User: The target is a plasmid stabilization protein from the Bacteroidota/Chlorobiota group.

Target sequence: MKEVQWTETAKKTLQETSDFILELWNSNVNDGFVEQLEYRINQLQNNPELGTAFQNTQIRKLVIHKTVSLFYTNTPKYIKLLVIWDNRQNSDKLLDKLTDANKR

Starting nanobody, numbered sequentially: EVQLVESGGGLVQPGGSLRLSCAASGFSLSSLKRIGWVRRAPGKGEELVAYIYTGLRITWYADSVKGRFTISADISKNTAYLQMNSLRVEDTAVYYCARVLGVSSRRGQYDYWGQGTLVTVSS

Predicted starting complex, target first:
């Protein structure tokens, strides 16, 4: 089972997405999102190629919940989580966050 | 009955350490997806100090405590912890364990508040 590394950007975007869901919906919906995220990360640890390639890069996209996706890379040593992203947000900002998260 | 019970507070000198505990009863701590510590000092509002995602094990710390405090959770003991090192007088507060619902730019949202445990840092 492959190890997972959380980038600082992934941690921040998790918090932002969770808070957004809580403001628009409720704690039950947010708990469901977190549970689904836990499940999908466990799947990645057993199958790192589960997501689809993003824009012909080494970055992969995995849908977590409706409009929310997880962006990650499969490095030789670990699965590197980059960004948790709600598709309703400005896509120009997504690329910037992915660039920042993919730096060491 | 479902509750969170804080313990481990006390009187310490500056530079000292304390370990706070947050024991869950009547439910599994893992069912609270995000749990944290909030502190209140006289004349000041509440401050979210730290939180942890119980399943994902991701932690967050306020800038005021980063590098000095460590939050953890032991699911098998149904207990969360806050290890507080290099304590300062400004850390004096009642510390509460709570489920963290949101930490938006407006203010944090919490439920399942405990009764709190007093930490006094004084020479």
């Amino acid at each position: 089972m492959k190890e997972v590394q959380w980038t600082e950007t992934a941690k921040k975007t998790l918090q932002e997405t969770s808070d957004f869901i809580l403001e628009l919906w409720n704690s039950n919906v947010n708990d469901g999102f977190v549970e689904q995220l836990e499940y999908r990360i466990n799947q990645l640890q057993n199958n790192p190629e589960l997501g689809t390639a993003f824009q012909n890069t080494q970055i992969r996209k995995l849908v977590i919940h409706k409009t929310v996706s997880l962006f990650y890379t499969n490095t030789p040593k670990y699965i590197k989580l980059l960004v948790i992203w709600d598709n309703r947000q400005n896509s120009d900002k997504l690329l910037d966050k992915l660039t920042d998260a993919n730096k060491r | 009955e479902v509750q969170l019970v804080e313990s481990g507070g006390g009187l310490v000198q500056p530079g000292g350490s304390l370990r706070l505990s947050c024991a869950a009863s009547g439910f599994s701590l893992s069912s609270l997806k995000r749990i944290g510590w909030v502190r209140r000092a006289p004349g000041k509002g509440e401050e979210l100090v730290a939180y942890i995602y119980t399943g994902l094990r991701i932690t967050w710390y306020a800038d005021s405590v980063k590098g000095r405090f460590t939050i953890s959770a032991d699911i098998s003991k149904n207990t969360a912890y806050l290890q507080m090192n290099s304590l300062r007088v400004e850390d004096t507060a009642v510390y509460y364990c709570a489920r963290v619902l949101g930490v938006s730019s407006r203010r944090g949202q919490y439920d399942y508040w405990g009764q709190g445990t007093l930490v006094t840092v004084s020479s």

Expert: All structures and binding effects here are model predictions, not experimental findings.

User: Is R34Y in the binder likely to hurt the interaction?

Expert: Yes, it is predicted to hurt badly. R34, in CDR1, forms a salt bridge with target D19. Uncharged tyrosine only grazes target L14, S18 and V34, and binder V103 loses its backbone hydrogen bond to D19. Leaving that acid without these partners probably explains the drop.

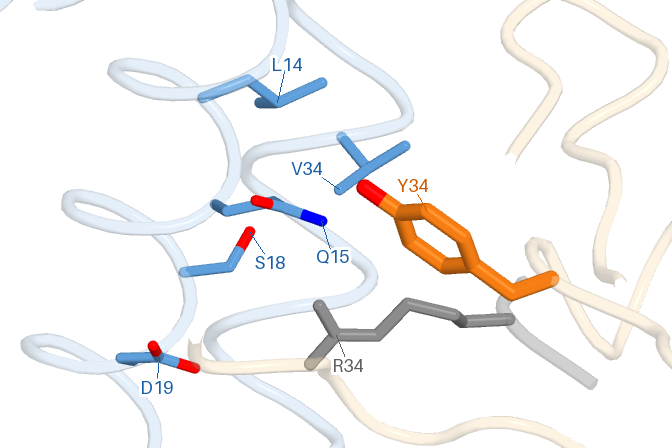
R34Y near target S18 and D19, with the old side chain gray, the new one orange and target residues blue. In every panel, a dashed line is a polar contact in that particular model; the description keeps to bonds found in a majority of the models.

User: With L56T, should we expect the binder to improve?

Expert: No, expect a steep decline. L56, in CDR2, rests against target W6 and E38. With threonine, no reliable binding arrangement emerges, perhaps because it is too short and polar to cover the tryptophan.

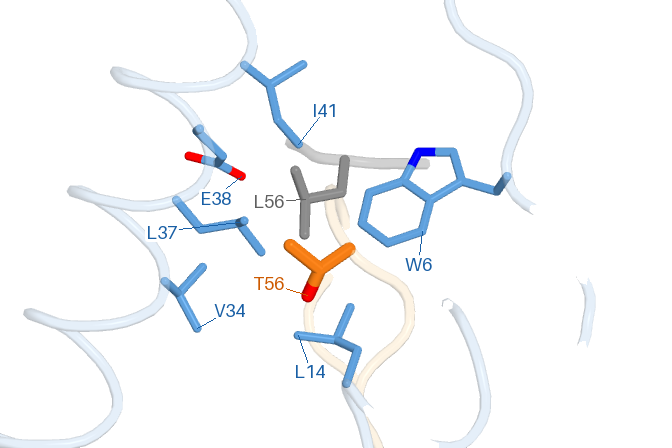
L56T beside target W6, L37 and E38.

User: Is L56S expected to keep, gain or lose binding?

Expert: It is predicted to lose heavily. Serine is smaller still, and the binder again has no dependable placement, suggesting that the surface around target W6 needs leucine's nonpolar bulk.

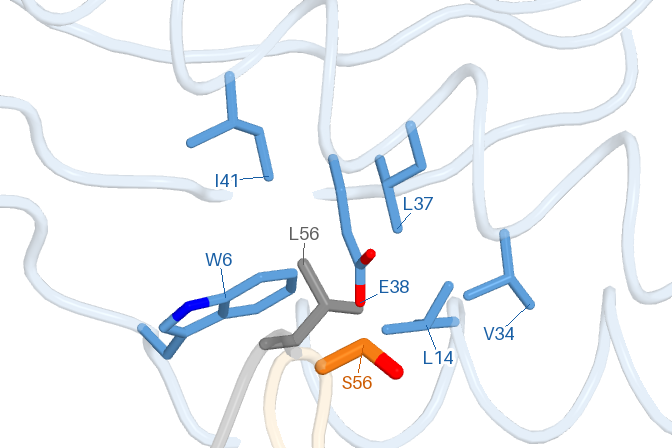
L56S beside target W6, L37 and E38.

User: Does Y51P/L56F weaken binding?

Expert: Yes, predicted binding falls. In CDR2, proline gives up Y51's hydrogen bond and packing with target Q15. F56 keeps target W6 and E38 and reaches L37 and I41, so a ring seems to fit, but either substitution could cause the loss.

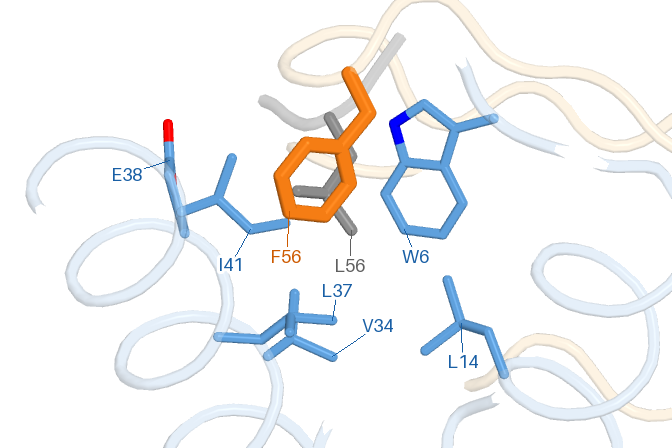
L56F among target W6, L37, E38 and I41.

User: Is I58V likely to hurt the interaction?

Expert: No, it is predicted to help, and this design becomes the template. V58, in CDR2, keeps isoleucine's contacts with target W6 and K11 and adds L14. The smaller side chain may let the loop settle more snugly.

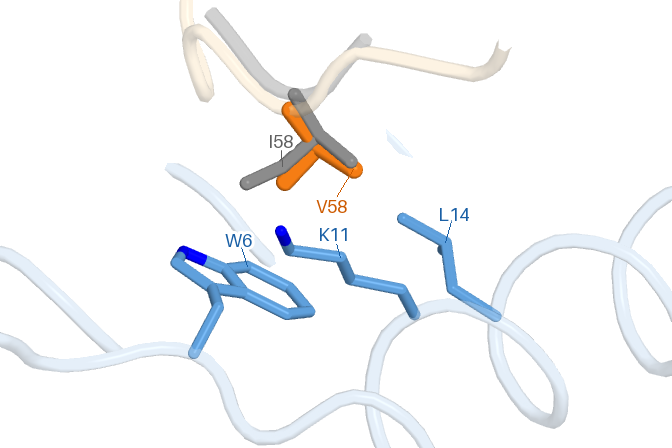
I58V against target W6, K11 and L14.

User: Should we expect Y53E/L56E to improve on that template?

Expert: No, expect a sharp decline. In the template, CDR2's Y53 touches target L14 and V34 and hydrogen-bonds to S18, while binder L56 meets target W6, L37 and E38. The variant cannot be placed reliably, plausibly because it brings negative charges onto a largely nonpolar patch beside an acid.

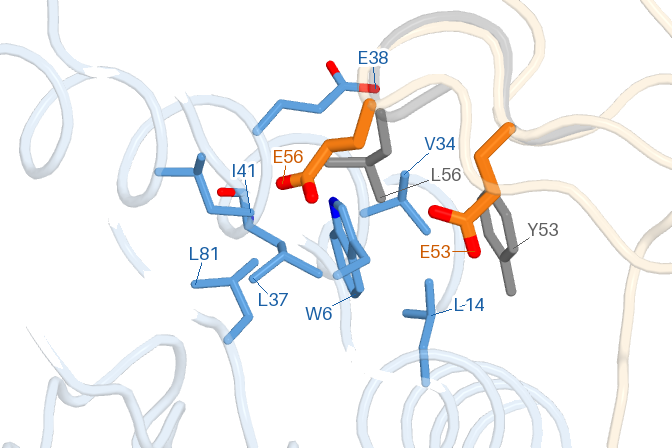
Y53E/L56E laid onto the template's pose, near target W6, L14, V34 and E38.

User: Would Y53F keep, gain or lose binding?

Expert: It is expected to gain, and it joins I58V in the template. The ring still lies against target L14 and V34. The hydroxyl's hydrogen bond to target S18 disappears, but binder R34 takes up that partner, so the hydroxyl seems dispensable in this hydrophobic spot.

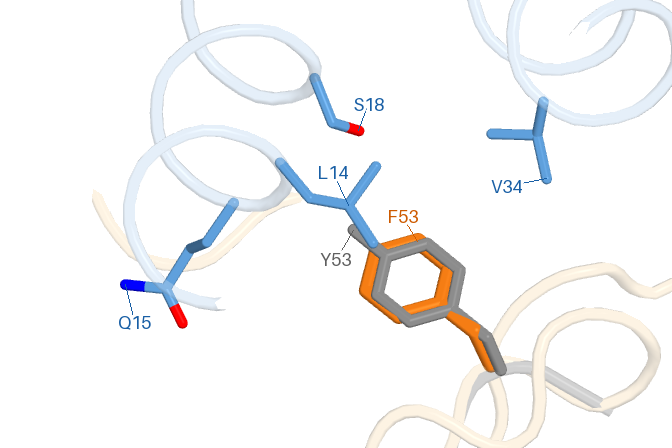
Y53F beside target L14, Q15, S18 and V34.

User: Does S105G weaken binding?

Expert: No, modelled binding looks about the same, and the template stays. S105, in CDR3, only brushes target E23, and glycine makes no lasting contact, so there seems little to lose.

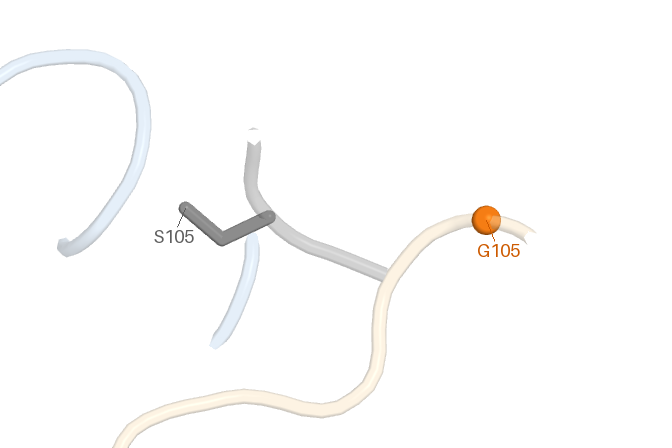
S105G, with the old binder laid onto the new pose and no target residue close enough to draw.

User: Is F53I/R107I likely to hurt the interaction?

Expert: Yes, a large loss is predicted, with no trustworthy bound structure. F53 sits against target L14 and V34, whereas CDR3's R107 only skims target E23. Losing the ring is a plausible cause, though neither substitution is tested alone.

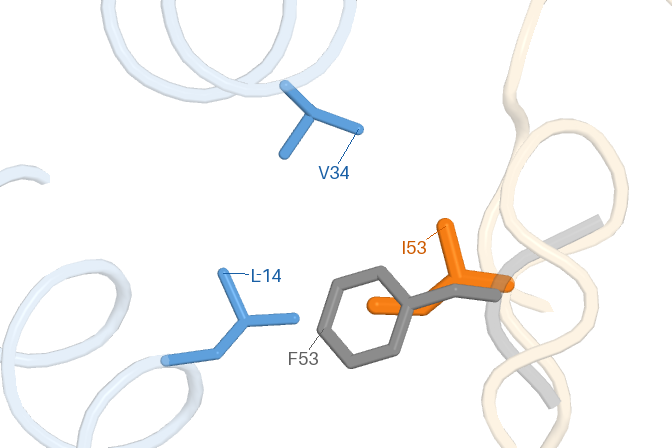
F53I next to target L14 and V34.

User: If we introduce V58I/V103W, should the binder improve?

Expert: No, expect a large decline. I58 still meets target W6, K11 and L14, and W103, in CDR3, keeps the backbone hydrogen bond to target D19. V58I reverses an earlier gain, but the contacts do not explain a fall this large.

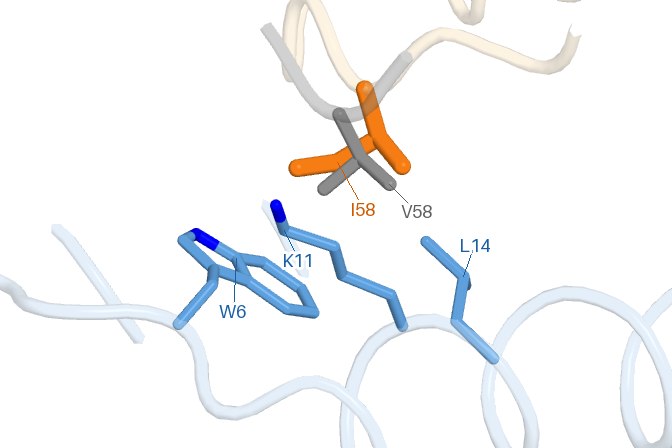
V58I against target W6, K11 and L14.

User: Is Y51R/G102P expected to keep, gain or lose binding?

Expert: It is expected to lose a great deal. R51 keeps a hydrogen bond to target Q15 and trades packing there for a salt bridge with D19. P102, in CDR3, presses on target L22, which glycine only grazes. However, binder V103 loses its backbone hydrogen bond to target D19. Proline may distort the loop, or arginine may replace the ring poorly.

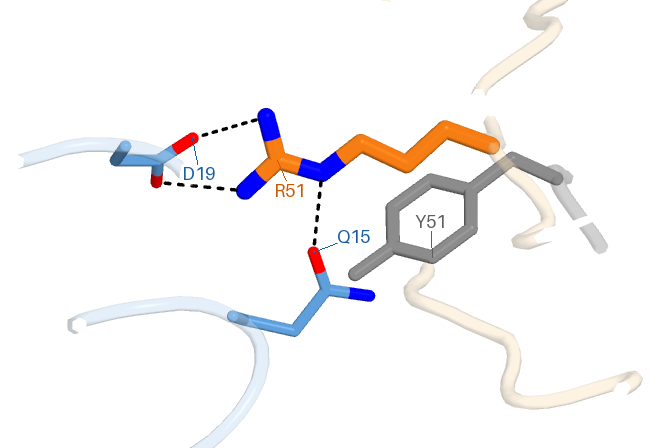
Y51R near target Q15 and D19.

User: Does R34S/L56R weaken binding?

Expert: Yes, severely in the prediction, which leaves the binder's position uncertain. Serine cannot reproduce R34's salt bridge with target D19 and may not reach S18. Arginine puts a charge where L56 nestles against target W6, L14, L37 and E38. Both could contribute.

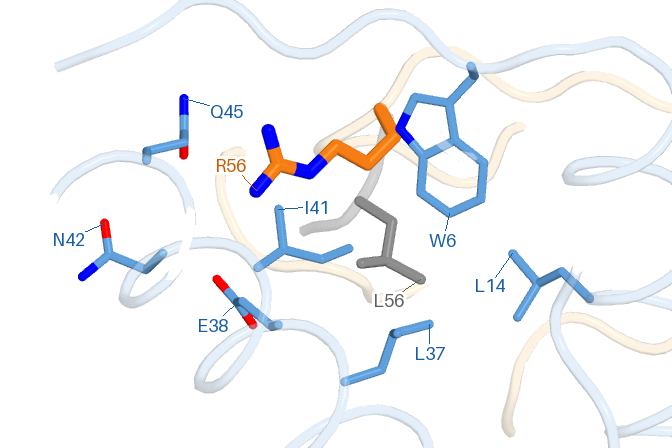
L56R among target W6, L14, L37 and E38.

User: Is S105G/G108Y likely to hurt the interaction?

Expert: No, it is predicted to help, and both substitutions enter the template. G108, in CDR3, has no stable contact, whereas tyrosine lies against target D19 and hydrogen-bonds to it. G105 just skims target E23, as serine does. Binder F53 and V103 gain packing, although Y51 and V103 lose hydrogen bonds. Since S105G alone is neutral, the tyrosine probably supplies the gain.

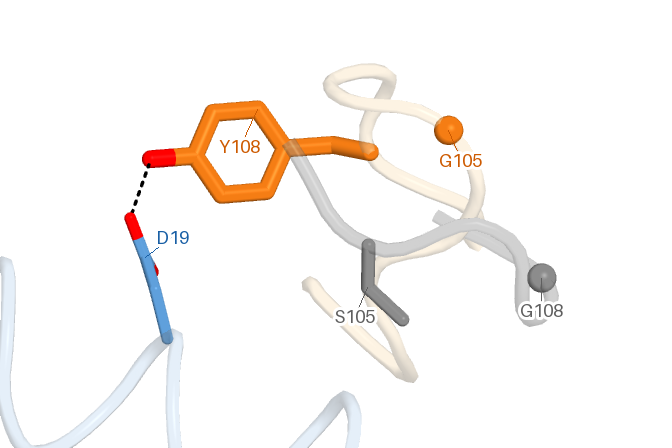
S105G/G108Y with target D19, the old binder laid onto the new pose.

User: With F53P/R99E, should we expect improvement?

Expert: No, expect a major decline, with no reliable complex. Proline removes the aromatic ring covering target L14, Q15, S18 and V34. R99, in CDR3, lightly touches target S27 and D31, and glutamate could repel that aspartate. The effects cannot be separated.

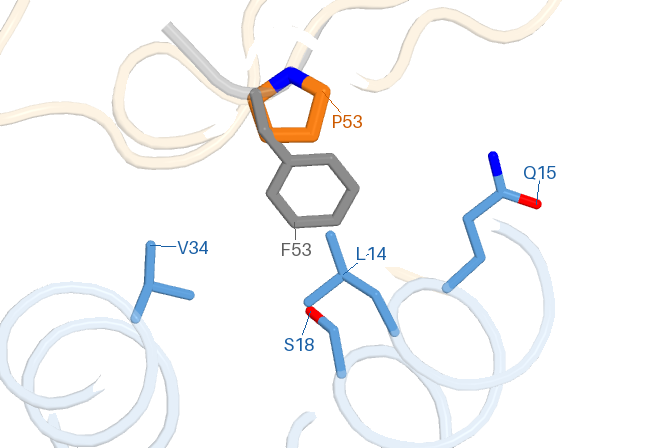
F53P laid onto the template's pose, beside target L14, Q15, S18 and V34.

User: Would R34K/F53L keep, gain or lose binding?

Expert: It is predicted to lose substantially, and no convincing arrangement forms. Lysine keeps the charge but may not span target S18 and D19 as arginine does. Leucine stays hydrophobic but lacks F53's flat face against target L14 and V34. Shape apparently matters at one or both positions.

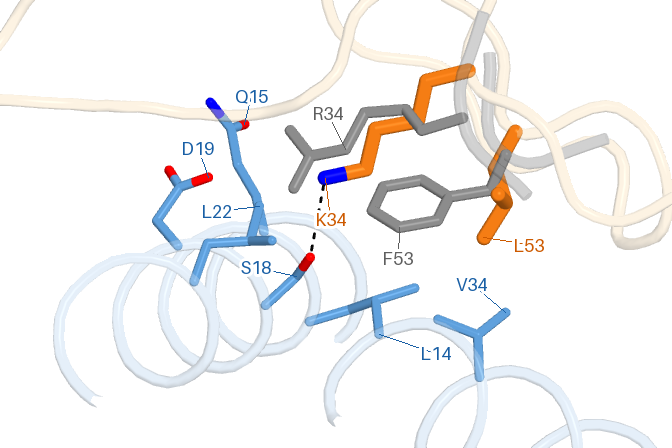
R34K/F53L near target L14, S18, D19 and V34.

User: Does L56R alone weaken binding?

Expert: Yes, predicted binding is far weaker. Arginine still touches target W6, forms a salt bridge with E38 and hydrogen-bonds to N42 and Q45. But leucine's packing against target L14 and L37 goes, as does binder K33's salt bridge with target E38. The new polar contacts apparently cannot make up for those losses.

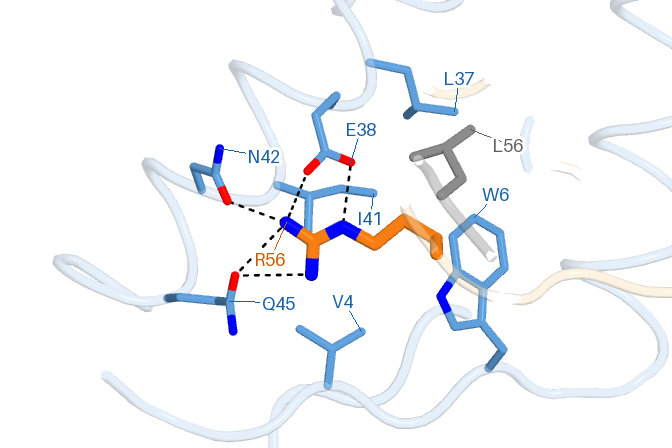
L56R among target W6, E38, N42 and Q45.

User: Which design is best overall?

Expert: Y53F/I58V/S105G/G108Y, which has a confidently modelled interface and is predicted to bind far better than the start.

Its sequence: EVQLVESGGGLVQPGGSLRLSCAASGFSLSSLKRIGWVRRAPGKGEELVAYIFTGLRVTWYADSVKGRFTISADISKNTAYLQMNSLRVEDTAVYYCARVLGVSGRRYQYDYWGQGTLVTVSS

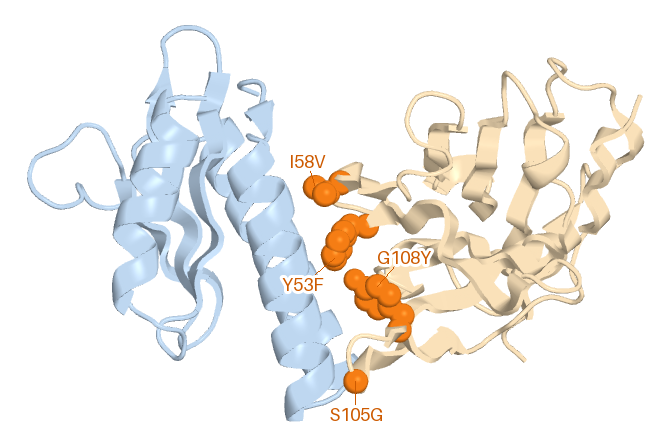
The whole final complex, target pale blue and binder pale orange, with side chains that differ from the start as orange spheres.

User: What does this target want from a binder?

Expert: The predictions favor a closely fitted hydrophobic CDR2 over target W6, L14, V34 and L37: phenylalanine at 53, leucine at 56 and compact valine at 58, with Y51 against target Q15.

Around that core, they favor partners for the target's acids. Binder K33, never varied here, pairs with target E35 and E38. Target D19 takes a salt bridge from binder R34, a hydrogen bond from Y108 and packing from V103. Binder position 105 accepts serine or glycine.

They argue against small polar or charged residues at 56 and against giving up R34. From combined substitutions only, they also caution against losing the aromatic rings at 51 and 53, proline at 102 and tryptophan at 103.